Student: The target is endodeoxyribonuclease RusA: MHFYIDMKLPSLNEYINACRSSRYGGATFKAGIEDNIIHFIHKACLNKTLKPMGETPCELVITFFERTKKRDVDNIQSSVKFILDALQKAGILKNDSRRYVKQIYSTVKDADENRVLVEFANVE

The starting minibinder is: DEGEELAVDILFKFMKKLIKSTAKEVEEYLDKIGFTPEEKERFRALWKDAKKIGPGLSRKQFRKLLVKYFGFSDSDDDQ

All structures and binding outcomes here come from computation, not measurement.

What do the binder swaps L6R and F12W do?

Tutor: Both sit in helix 1, where L6 rests on target P52 and F12 has no lasting contact. The pair is predicted to stabilize the complex, so this mutant becomes the template. R6 still meets P52, perhaps through its hydrocarbon stem, and W12 makes no steady contact. The contacts don't explain the gain.

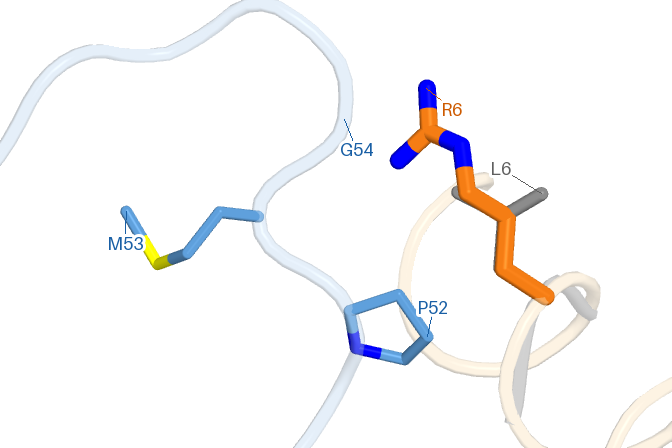
L6R beside target P52, M53 and G54, with the old side chain gray, the new one orange and the target blue. Throughout, dashed lines are the polar contacts of just the one model drawn; the description keeps to bonds found in a majority of the models.

Student: What about F14K with I33S?

Tutor: F14 lies against target H42, while I33, in helix 2, covers target H39, F40 and K43. The prediction is a less stable complex. K14 still reaches H42, but S33 keeps only H39, probably being too small to cover the patch.

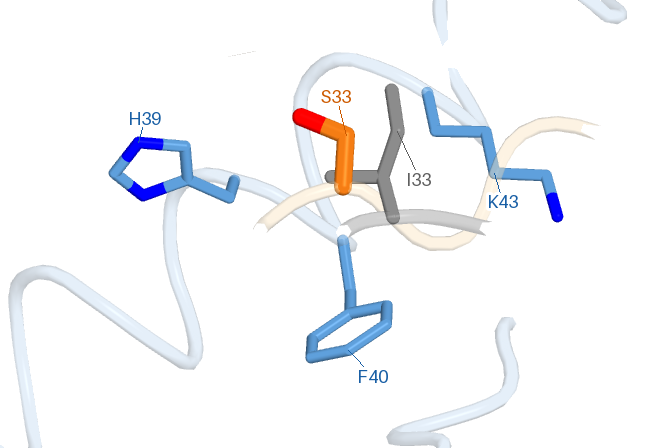
I33S with target H39, F40 and K43.

Student: And D1M with F72Q?

Tutor: Both are loop positions. D1 forms a salt bridge with target K51, and F72 packs against target L46 and K48. This mutant is predicted to destabilize the complex sharply. The bridge disappears, Q72 only grazes K48, and binder G71 loses its backbone hydrogen bond to K48. Either swap could be responsible.

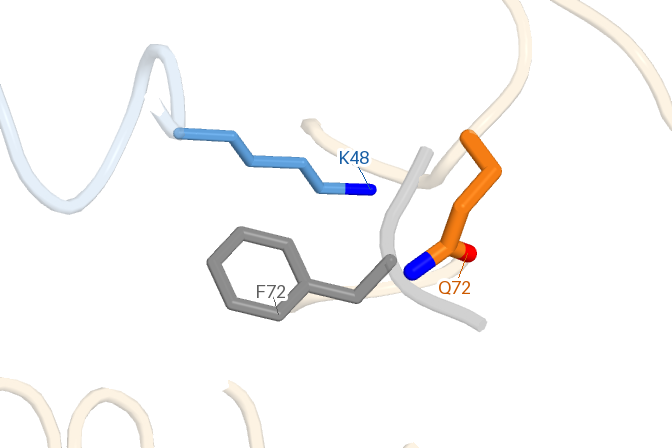
F72Q near target K48, with the old binder overlaid on the new pose.

Student: How do R6E, Y29H and E39Q fare?

Tutor: R6 contacts target P52, Y29 in helix 2 leans on target H39, and E39 in helix 3 brushes target N47. Predicted stability falls steeply. H29 adds a hydrogen bond to H39, E6 stays on P52, and Q39 skims target K43 and N47. Binder D1 loses its salt bridge, which may contribute.

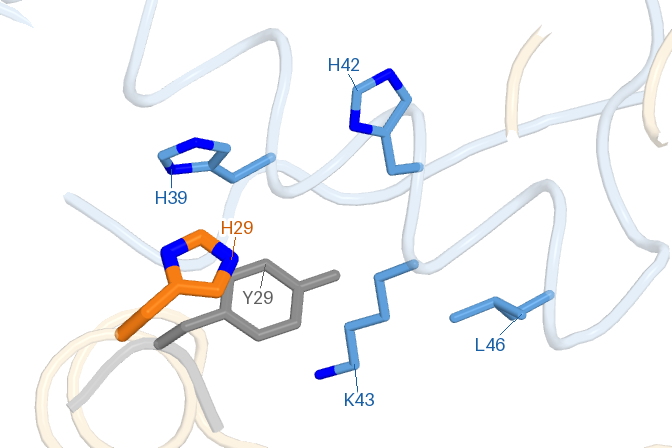
Y29H among target H39, H42, K43 and L46.

Student: What happens with R6N, I10Y and L11I?

Tutor: Along helix 1, R6 meets target P52, I10 meets P52 and G91, and L11 nestles against target H42, C45 and L46. Strong destabilization is predicted, with no reliable placement of the binder. A bulkier residue at 10 and different branching at 11 may spoil a close fit.

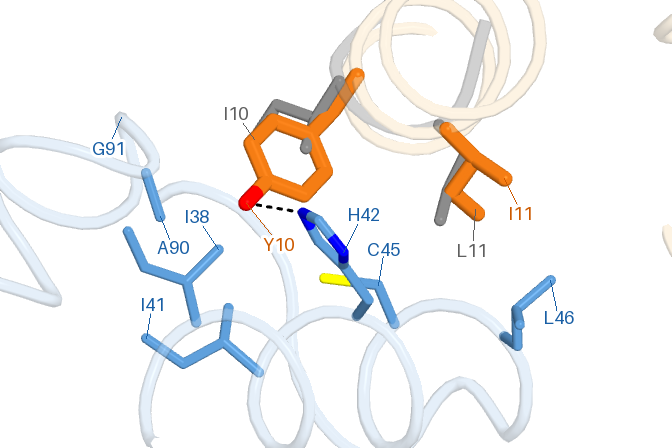
I10Y and L11I near target H42, C45, L46 and G91.

Student: And I10F, L11S and L66E?

Tutor: These replace the same I10 and L11 contacts, plus L66 in helix 4, which just reaches target L46. The complex is predicted to be far less stable, and its arrangement is uncertain. Serine and glutamate plausibly strip nonpolar cover from that target leucine.

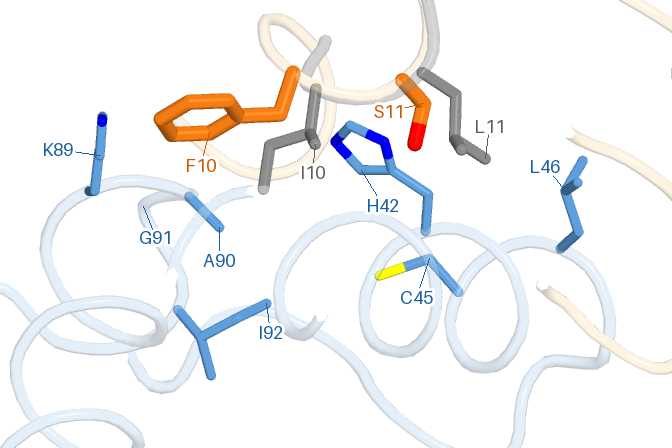
I10F and L11S overlaid on the template's pose, near target H42, C45, L46 and G91.

Student: What do I33W and F70W do?

Tutor: I33 spans target H39, F40 and K43, and F70 in helix 4 presses on target L46. They are predicted to destabilize the complex greatly. W33 hydrogen-bonds to the H39 backbone, and W70 to the L46 backbone and target N47. However, W33 no longer packs against F40 or K43, suggesting that the new bonds cannot offset a poorer fit.

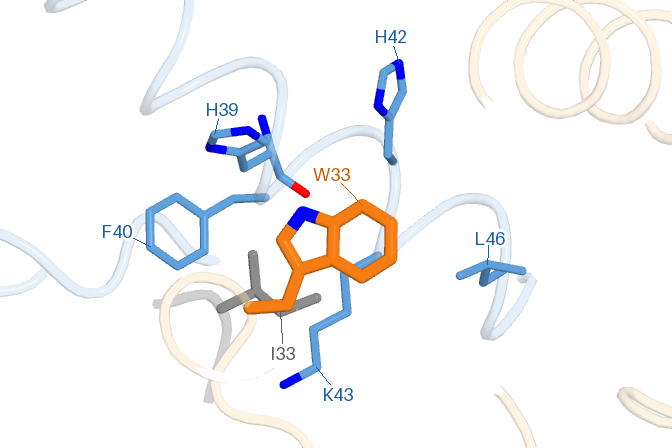
I33W with target H39, F40 and K43.

Student: What about R6E, F14Q and F72W?

Tutor: The old residues touch the target at P52, at H42, and at L46 and K48, respectively. Predicted stability drops. E6 and Q14 keep their partners, while W72 trades packing on L46 for a hydrogen bond to its backbone. Binder E4 gains a salt bridge to K48, but binder I33 leaves target F40. Lost nonpolar contact may outweigh the polar gains.

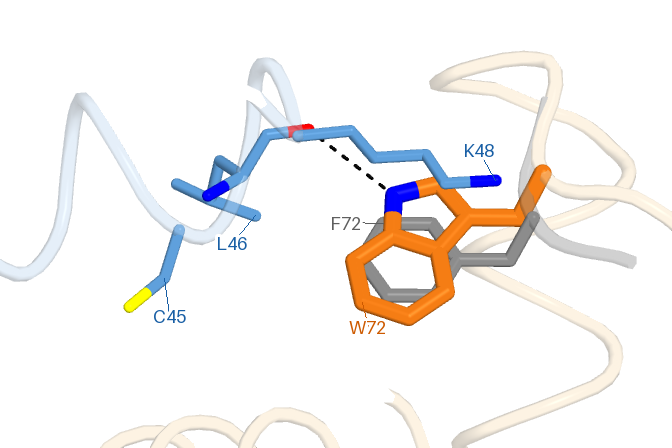
F72W beside target C45, L46 and K48.

Student: And L11F, I33E and F72Q?

Tutor: L11 and F72 both contact target L46, and I33 covers the patch around target F40. A large destabilization is predicted, with no dependable pose. Extra bulk at 11 and polar groups at 33 and 72 probably disturb several packing sites at once.

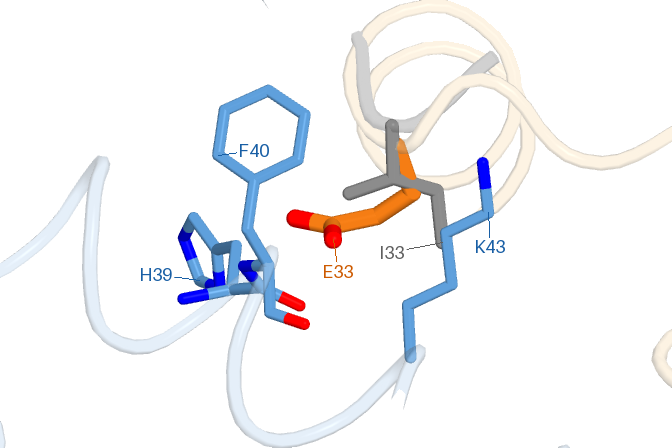
I33E overlaid on the template's pose, near target H39, F40 and K43.

Student: How about F14L with L46M?

Tutor: F14 sits on target H42, and the binder's own L46, in helix 3, lightly touches the target's L46. This pair is predicted to destabilize the complex. Both contacts persist, but binder L11 loses H42 and binder I33 loses target F40, so the swaps may shift their neighbors.

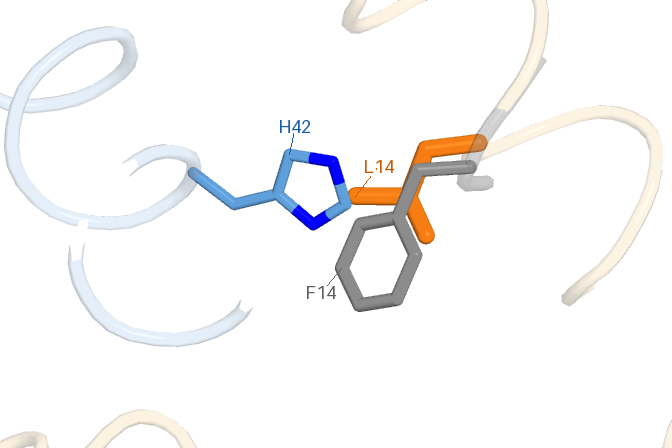
F14L against target H42.

Student: What comes of L11I with I33W?

Tutor: L11 contacts target H42, C45 and L46, and I33 contacts target H39, F40 and K43. The modelled complex is much less stable. I11 misses H42, W33 reaches target N36 instead of K43, and binder K32 loses its hydrogen bond to N36. Shape appears to matter as well as hydrophobicity.

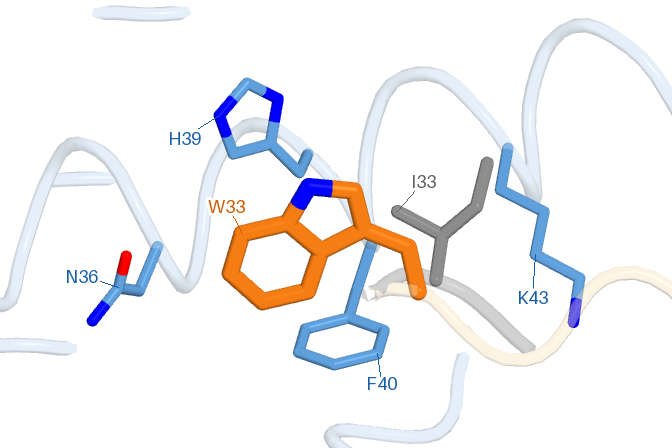
I33W with target N36, H39, F40 and K43.

Student: And L66K with F72M?

Tutor: L66 grazes target L46, and F72 lies across target L46 and K48. The swaps are predicted to destabilize the complex severely. K66 packs on L46 but brings a positive charge close to K48, which likely repels it. M72 hardly reaches K48 and loses L46.

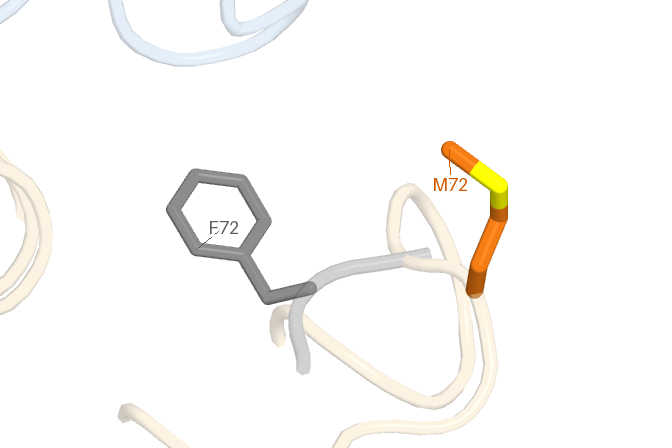
F72M, with the old binder overlaid on the new pose and no target residue close enough to draw.

Student: What about F14L with L46K?

Tutor: Again, F14 rests on target H42 and binder L46 skims target L46. Predicted stability falls a long way. The two contacts survive, as in the methionine mutant, and the same neighboring ones are lost. Only position 46 differs between these mutants, so lysine seems the costlier choice, perhaps because a charge suits this nonpolar spot poorly.

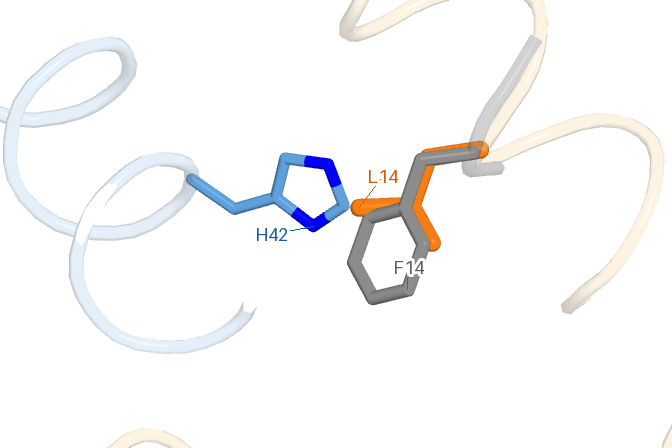
F14L beside target H42.

Student: How do K32P, L46M and F70Y fare?

Tutor: K32, in helix 2, hydrogen-bonds to target N36, while binder L46 touches target L46 lightly and F70 packs against it. Destabilization is predicted. M46 and Y70 keep those contacts, but P32 loses the hydrogen bond and binder I33 slips off target K43. Proline may distort the helix.

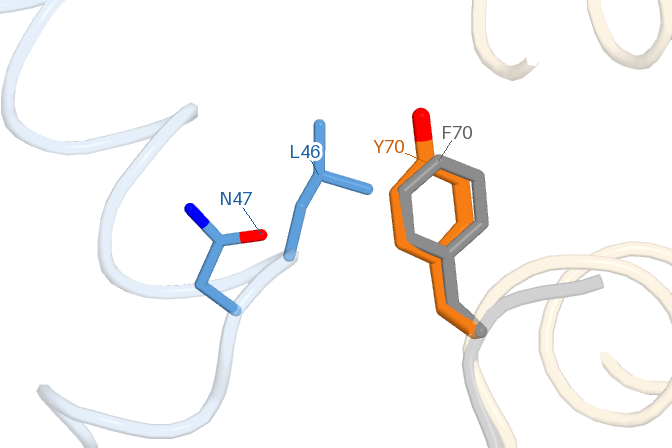
F70Y near target L46 and N47.

Student: And I33R, E39D and L46E?

Tutor: I33 covers target H39, F40 and K43, while binder E39 and L46 brush target N47 and L46, respectively. The complex is predicted to lose much of its stability, and no trustworthy pose emerges. Putting charges at two nonpolar positions is a plausible cause.

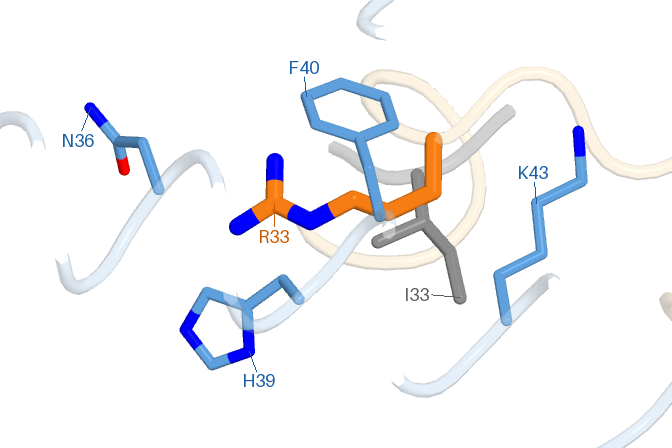
I33R near target N36, H39, F40 and K43.

Student: What do R6E and Y29F do?

Tutor: R6 lies on target P52 and Y29 on target H39. Together the swaps are predicted to destabilize the complex. Both contacts remain, though binder G34 loses its backbone hydrogen bond to target K43. The charge reversal or the missing hydroxyl could matter, but the contacts don't settle which.

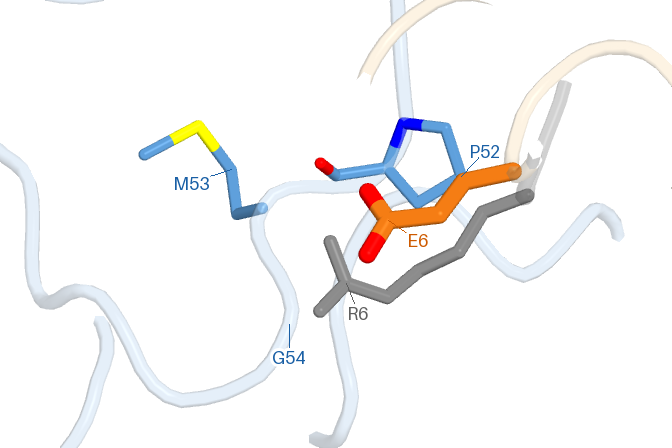
R6E beside target P52, M53 and G54.

Student: What about F35Y, P37K and E38D?

Tutor: F35, in the loop after helix 2, packs against target K43 and L46. P37 and E38, in helix 3, have no lasting target contact. This mutant is predicted to stabilize the complex and becomes the template. Y35 packs only on K43, K37 and D38 make no steady contact, and binder I33 loses its backbone hydrogen bond to K43. The gain has no clear explanation in these contacts.

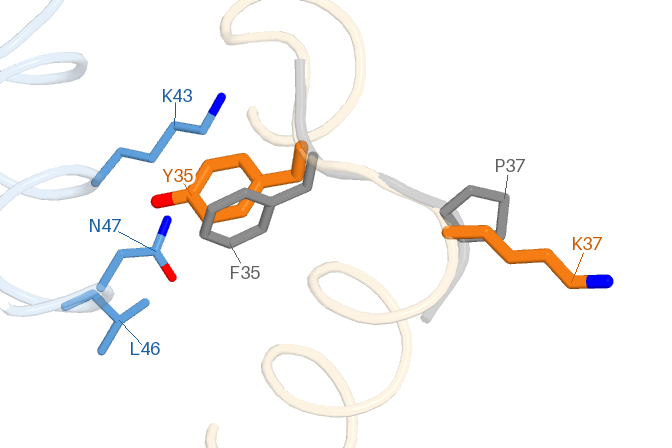
F35Y and P37K near target K43, L46 and N47.

Student: And A7M with E39R?

Tutor: A7, in helix 1, just reaches target C45 and P52, and in this template E39 hydrogen-bonds to target N47. The prediction is heavy destabilization. M7 packs on target C45 and K51, and R39 keeps the N47 bond. Methionine may crowd the site, or arginine may sit poorly near target K43.

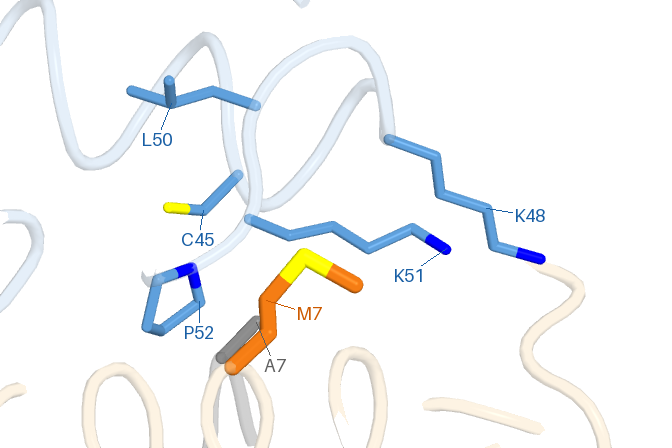
A7M among target C45, K48, K51 and P52.

Student: How about I33R, E39Y and F70I?

Tutor: I33 covers target H39, F40 and K43, E39 bonds to target N47, and F70 rests on target L46. They are predicted to destabilize the complex markedly, leaving the binder's position unresolved. All three contact sites may be disrupted.

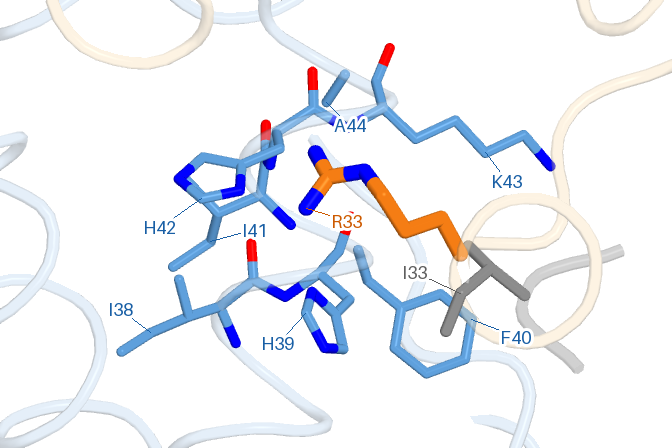
I33R overlaid on the template's pose, near target H39, F40 and K43.

Student: Which design is best overall?

Tutor: The template carrying L6R, F12W, F35Y, P37K and E38D. It is predicted to form a far more stable complex than the start, with a confidently modelled interface: DEGEERAVDILWKFMKKLIKSTAKEVEEYLDKIGYTKDEKERFRALWKDAKKIGPGLSRKQFRKLLVKYFGFSDSDDDQ

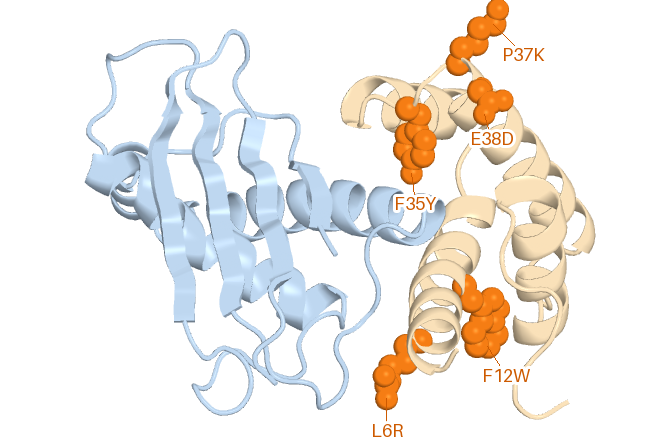
The final complex, with the target pale blue, the binder pale orange and the changed side chains as orange spheres.

Student: What does this target want from a binder?

Tutor: The predictions favor well-fitted nonpolar side chains along the target helix from H39 to L46. That means binder I33 over H39, F40 and K43, L11 against H42, C45 and L46, and aromatic Y29, F14 and Y35 on H39, H42 and K43, respectively. Binder F43, F70 and F72 surround target L46, and binder R6 and I10 cover target P52.

Polar contacts complete the interface, linking binder D1, K32 and E39 to target K51, N36 and N47, and binder G34 and G71, through backbone hydrogen bonds, to target K43 and K48.

Because the swaps come in groups, individual preferences are tentative. Still, the predictions argue against replacing binder L11, F14, I33 or F72, placing charges at binder positions 46 or 66, or trading close packing for extra hydrogen bonds.